# Designing a nanobody against a DUF2325 protein

The target is a DUF2325 domain-containing protein from Bacillota.

Target sequence: MSVVIVGGHDRMVARYKKICKSYKCKVKVFTQMRADFNKQIGSPDVLVLFTSTVSHKMVRCALDEVDSDRTDIVRCHTSSGTALTEILEECCCKCSKCGGKCDGESA

Starting nanobody, numbered sequentially rather than by an antibody scheme: EVQLVESGGGLVQPGGSLTLSCAASGFTFSSSPMAWYRQAPGKKRELVAGVDSGGRTRYMDSVKGRFTISRDNAKNSVYLQMNSLRAEDTAVYYCAALVLHPHGFYKMYWGQGTLVTVSS

Predicted starting complex, target first:
Amino acid sequence: MSVVIVGGHDRMVARYKKICKSYKCKVKVFTQMRADFNKQIGSPDVLVLFTSTVSHKMVRCALDEVDSDRTDIVRCHTSSGTALTEILEECCCKCSKCGGKCDGESA
Amino acid sequence: EVQLVESGGGLVQPGGSLTLSCAASGFTFSSSPMAWYRQAPGKKRELVAGVDSGGRTRYMDSVKGRFTISRDNAKNSVYLQMNSLRAEDTAVYYCAALVLHPHGFYKMYWGQGTLVTVSS
């Protein structure tokens, strides 16, 4: 399962990657606009937009590149590790693309 | 569970009019930004019109003046009035909702789509 994170703080990138790894998700994190950003987004299963830390241009570029038929799109004003965890619980554990047993472990 | 059910699509002649409806359930409709998107064969899904929870609207340039989005919070419904239809408006039209989840994030949900064909 693949995740693209757009936004957040540079100091949080390692934590975001660790959280995504615990959900067995591959992750790319883009905290700032880059050359070839549109080519690097690809077609993730989940696109996470941490909207408080990114420009409108960067958000629009990400939205224009993903295939909304295949990508779950999530917007969140905060960019904490807890926020990312809750997003992955919703998108990863309720999605058939998730290899983990987030909700299934309690059953 | 979040459900969005579109209706009102069909075959219409150029210059004609059509009204799309989307019935929503399973979330707090009045708090959710709503939108219509469309997808023509071989193209990516694109925003057509949006309406936020406060009633503010936005439109893609090619539909301004021809299409009108509206919402009815009492009926949990969003509408797209399409006038002066053109062949290039042919697409599957999707209702979309930006739904607030616990812990403060929004997830986008989609309906199944309704086909609009503009052809003589």

All structures and binding effects here are computed rather than measured, and may be mistaken.

## 1. H103E and Y106D

In the binder's CDR3 loop, His103 rests against and hydrogen-bonds to target Glu86, while Tyr106 makes a backbone hydrogen bond with target Arg75. What happens when H103E and Y106D make both acidic?

Prediction: The calculation disfavors the pair, so the starting design stays. No reliable pose emerges, though repulsion between Glu103 and target Glu86 is a plausible cost.

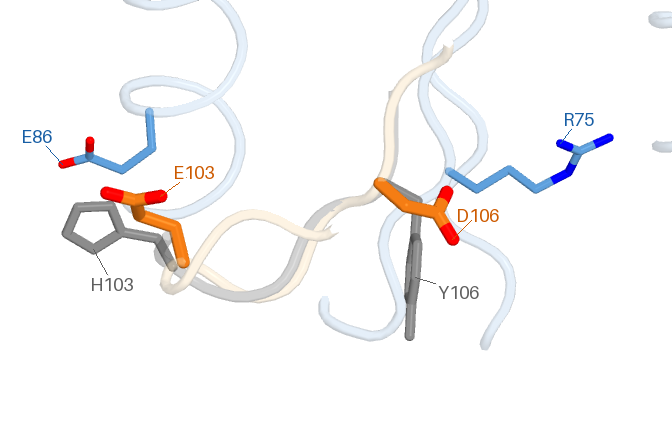
Y106D and H103E near target Arg75 and Glu86, with old side chains gray, new ones orange and target residues blue. Each close-up shows one of several predicted models, with close polar atoms joined by dashes; the discussion ignores those that don't recur across predictions.

## 2. L98I and K107Q

Binder Leu98 leans on target Arg75. Binder Lys107 touches target Asp72, Val74 and Cys91 and forms a salt bridge with Glu90. How do L98I and K107Q fare?

Prediction: They are strongly disfavored, and the binder's placement is uncertain. Losing the positive charge or moving leucine's branch point could each disturb the fit.

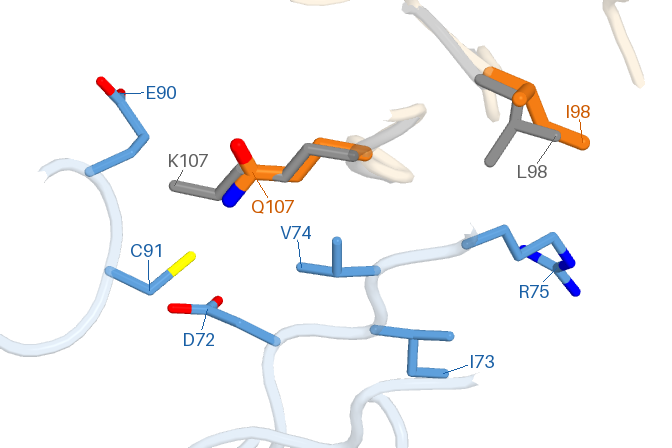
K107Q and L98I with target Asp72, Val74, Arg75, Glu90 and Cys91.

## 3. H101Q and Y106L

Binder His101 lies against target Glu90, and Tyr106 meets target Arg75 backbone to backbone. What follows when H101Q and Y106L remove both rings?

Prediction: This design is heavily disfavored. Its contacts cannot be trusted and offer no explanation, since leucine could in principle make the same backbone bond.

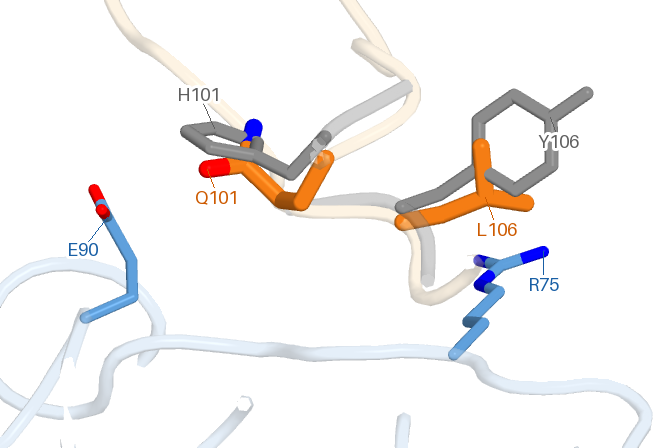
Y106L and H101Q, overlaid on the earlier pose, with target Arg75 and Glu90.

## 4. Y106M and K107Y

Binder Tyr106 bonds to the backbone of target Arg75, and Lys107 pairs with target Glu90. What if Y106M and K107Y move the aromatic ring one position along?

Prediction: The calculation strongly disfavors the move and finds no dependable pose. A bulky, neutral ring may poorly suit a site flanked by target Asp72 and Glu90.

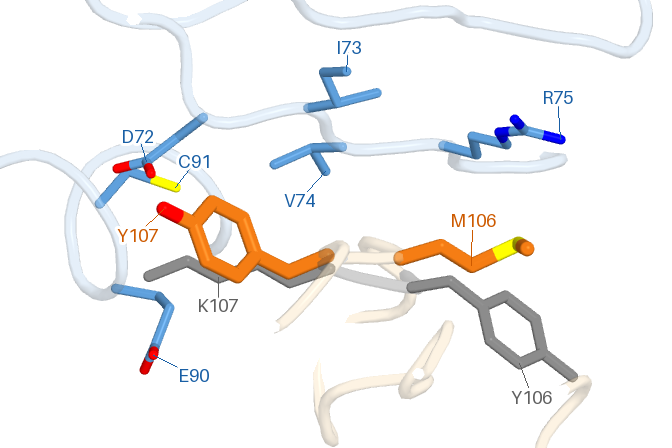
Y106M and K107Y, overlaid on the earlier pose, with target Asp72, Arg75 and Glu90.

## 5. H103Y and Y106W

H103Y enlarges the binder's ring against target Glu86, and Y106W enlarges the residue bonded to target Arg75. How are bigger aromatics received?

Prediction: They are disfavored. Crowding is possible, but the modelled complex is too uncertain to show a cause.

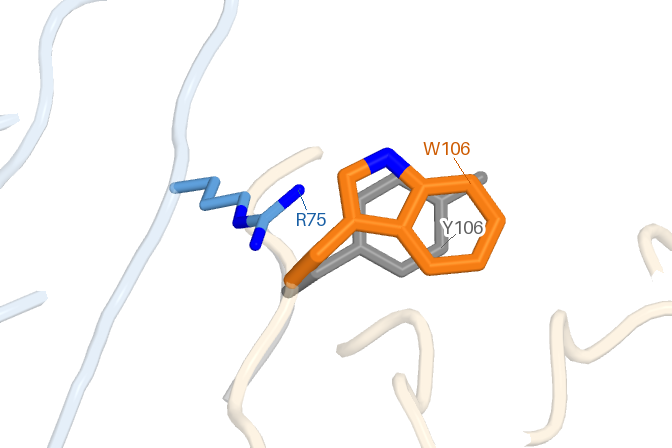
Y106W beside target Arg75.

## 6. H103F and F105W

Binder Phe105 nestles among target Val74, Cys76, Glu86, Ile87 and Glu90, while His103 hydrogen-bonds to that same Glu86. What do H103F and F105W do?

Prediction: The pair is disfavored by a wide margin, with no clear placement. Phenylalanine cannot make histidine's hydrogen bond, and tryptophan may be too large for the patch.

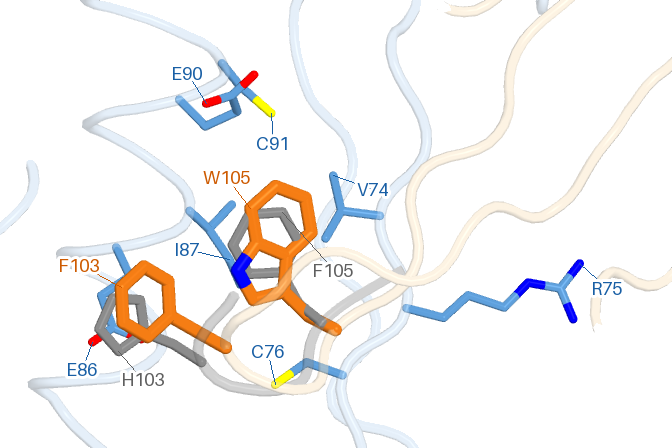
F105W and H103F with target Val74, Cys76, Glu86, Ile87 and Glu90.

## 7. H101G and K107R

H101G removes a binder side chain touching target Glu90, while K107R keeps the charge that pairs with it. Where does the balance fall?

Prediction: The design is strongly disfavored and its pose unresolved. Arginine's shape may fit differently from lysine's, or glycine may cost packing and loosen the loop.

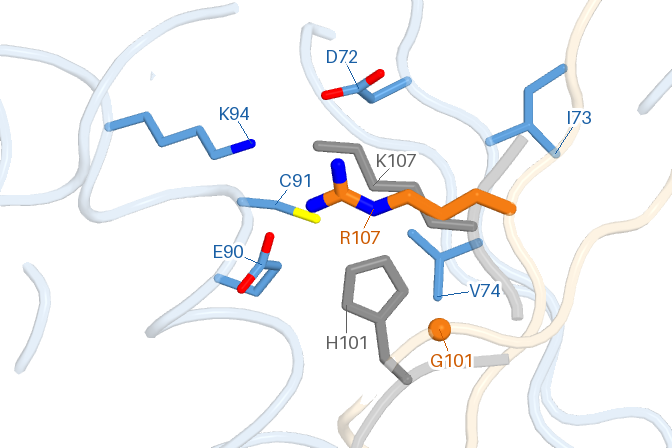
K107R and H101G with target Asp72, Val74, Glu90 and Cys91.

## 8. H103G and M108T

Binder His103 hydrogen-bonds to target Glu86. Binder Met108 lies against target Ile73 and bonds to its backbone. What comes of shrinking both with H103G and M108T?

Prediction: The calculation favors this, and both changes carry forward in the best design so far. Gly103 only grazes target Glu86. Thr108 gives up the packing on target Ile73, keeps the backbone bond and adds a hydrogen bond to target Arg75. Its hydroxyl may suit this strand edge, and glycine may ease the loop's turn, but their effects cannot be separated.

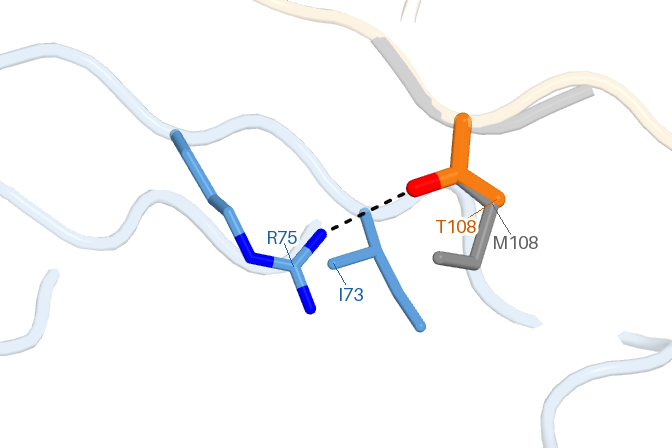
M108T with target Ile73 and Arg75.

## 9. G103H and Y106I

Binder Gly103 scarcely reaches target Glu86, and Tyr106 holds the backbone of target Arg75. What if G103H restores histidine alongside Y106I?

Prediction: Against the best design so far, this is disfavored. His103 regains its packing and hydrogen bond with target Glu86, and Ile106 keeps the backbone bond, so the contacts do not explain the result.

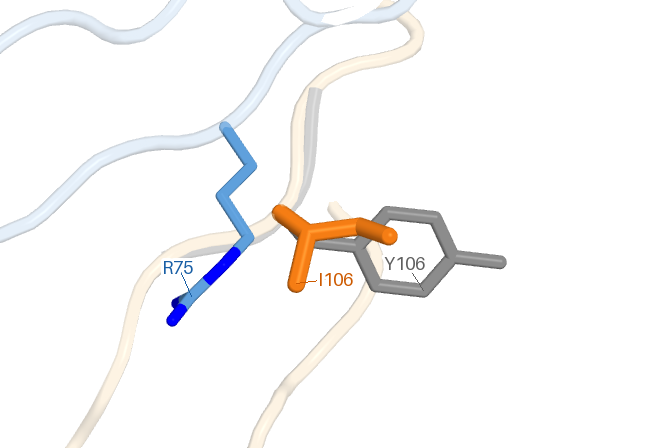
Y106I beside target Arg75.

## 10. F105R and Y109N

In design 8, binder Phe105 covers the patch around target Val74 and Ile87, and Tyr109 hydrogen-bonds to target Glu90. With glutamates nearby, how do F105R and Y109N fare?

Prediction: The calculation heavily disfavors them and cannot place the binder reliably. Arginine probably serves the patch's nonpolar center poorly, and asparagine may be too short to reach target Glu90.

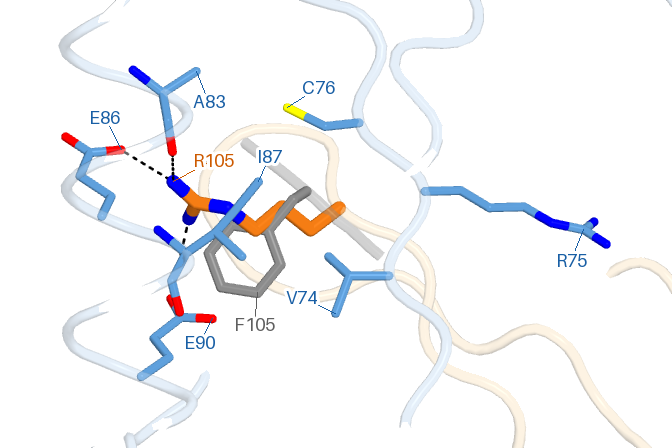
F105R with target Val74, Cys76, Glu86, Ile87 and Glu90.

## 11. G103S and F105Y

Binder Gly103 brushes target Glu86, and Phe105 sits between the target's strand and helix. What happens when G103S and F105Y give each a hydroxyl?

Prediction: This design is strongly disfavored, and its geometry is doubtful. Serine may restrict the turn, or tyrosine's hydroxyl may be costly to bury.

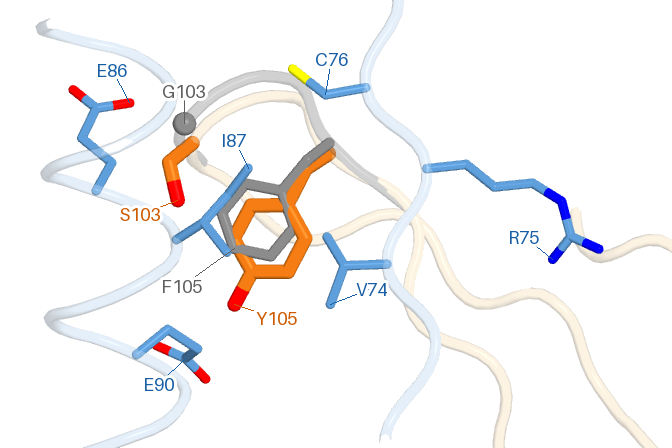
F105Y and G103S with target Val74, Cys76, Glu86, Ile87 and Glu90.

## 12. H101R and Y106I

Binder His101 touches target Glu90, and Tyr106 pairs with the backbone of target Arg75. What does H101R do in company with Y106I?

Prediction: The combination is favored and becomes the best design so far. Arg101 keeps the packing and adds a salt bridge to target Glu90, while Ile106 preserves the backbone bond. Binder Lys107 loses its own bridge to Glu90 and its contact with target Val74. Arginine may be the better partner for that acid, and isoleucine generally suits strands, though neither change is tested alone.

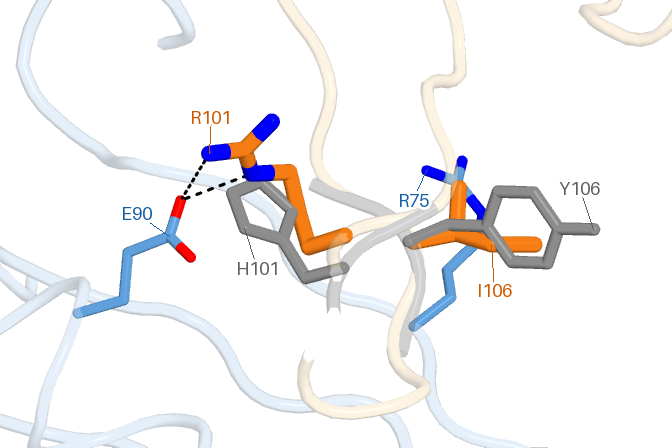
Y106I and H101R with target Arg75 and Glu90.

## 13. I106P and T108S

Binder Ile106 and Thr108 bond to the backbones of target Arg75 and Ile73, respectively, and Thr108 also hydrogen-bonds to Arg75. What follows from I106P and T108S?

Prediction: The calculation sharply disfavors them, leaving no trustworthy pose. Proline lacks a backbone amide hydrogen and probably disrupts the strand pairing, although serine may contribute.

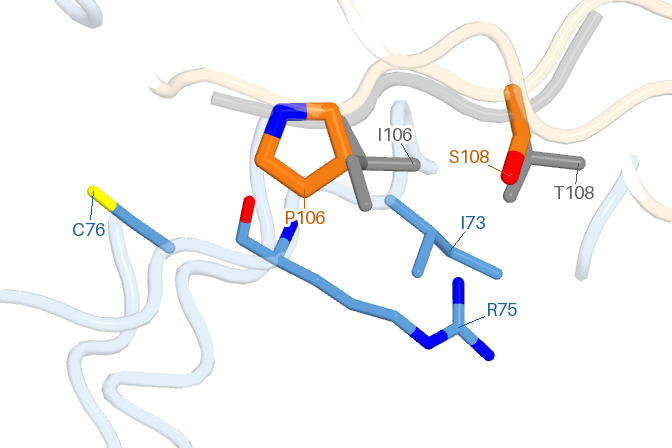
T108S and I106P, overlaid on the earlier pose, with target Ile73, Arg75 and Cys76.

## 14. R101L and G103F

Binder Arg101 forms a salt bridge with target Glu90, and Gly103 skims target Glu86. How do the nonpolar replacements R101L and G103F compare?

Prediction: They are strongly disfavored. Leu101 still touches target Glu90 and Phe103 now rests on target Glu86, but the salt bridge is gone. Greasy contact with acidic residues seems a poor substitute for charge pairing.

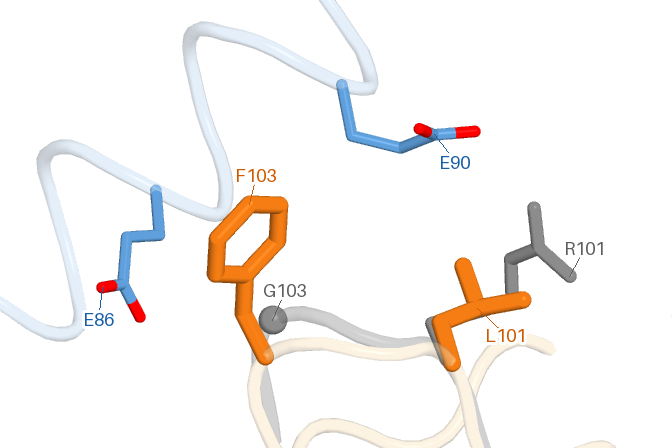
R101L and G103F with target Glu86 and Glu90.

## 15. R101L and F105W

R101L removes the binder's charge beside target Glu90, and F105W widens the ring against target Val74, Cys76 and Ile87. What is their joint effect?

Prediction: The design is disfavored by a large margin, and its contacts are uncertain. Both changes also appear in earlier disfavored pairs, so lost charge and excess bulk each remain plausible causes.

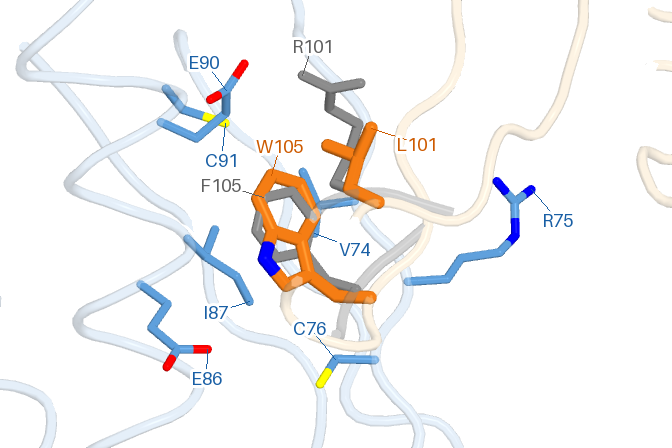
F105W and R101L with target Val74, Cys76, Ile87 and Glu90.

## 16. G104L and F105Y

Binder Gly104 lightly touches target Cys76, part of the patch that Phe105 covers. What do G104L and F105Y bring?

Prediction: The calculation strongly disfavors them. Tyr105 keeps the packing and adds a hydrogen bond to target Glu90, Leu104 hardly engages target Cys76, and binder Lys107 regains target Val74. However, binder Lys44 loses its salt bridge to target Glu65, and binder Arg45 and Leu98 lose their packing on target Ser68 and Arg75. The altered loop may shift the whole binder, outweighing the local gains.

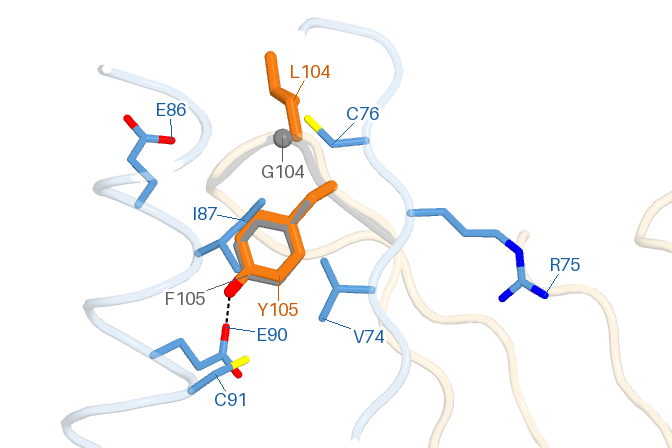
F105Y and G104L with target Val74, Cys76, Glu86, Ile87 and Glu90.

## What this target asks of a binder

The overall best is design 12, carrying H101R, H103G, Y106I and M108T. The calculation strongly favors it over the start, with moderate confidence in its interface.

Final sequence: EVQLVESGGGLVQPGGSLTLSCAASGFTFSSSPMAWYRQAPGKKRELVAGVDSGGRTRYMDSVKGRFTISRDNAKNSVYLQMNSLRAEDTAVYYCAALVLRPGGFIKTYWGQGTLVTVSS

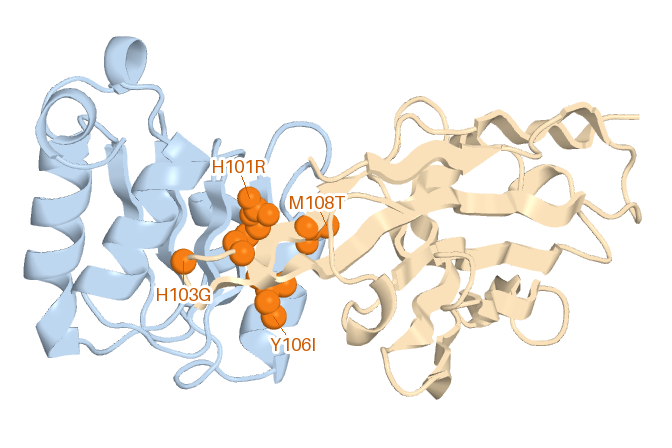
The final complex, with the target pale blue, the binder pale orange and side chains that differ from the start as orange spheres.

The predictions favor a CDR3 that pairs with the target's strand, through backbone bonds from binder positions 106 and 108 to target Arg75 and Ile73. Isoleucine and threonine serve there, with threonine adding a hydrogen bond. Binder Leu98 and Lys107 rest on the same strand, while framework Lys44, Arg45 and Trp110 add contacts around target Glu65 and Ser68.

Toward the target's helix, the favored binder has arginine at 101 to meet target Glu90, glycine at 103 and 104, and phenylalanine at 105 on the nonpolar patch of target Val74, Cys76 and Ile87.

Because every change comes in a pair, these individual preferences are inferences. The predictions argue against proline in the paired strand, larger or more polar residues at 105, replacing Lys107, and greasy side chains at 101 and 103 facing the target's glutamates.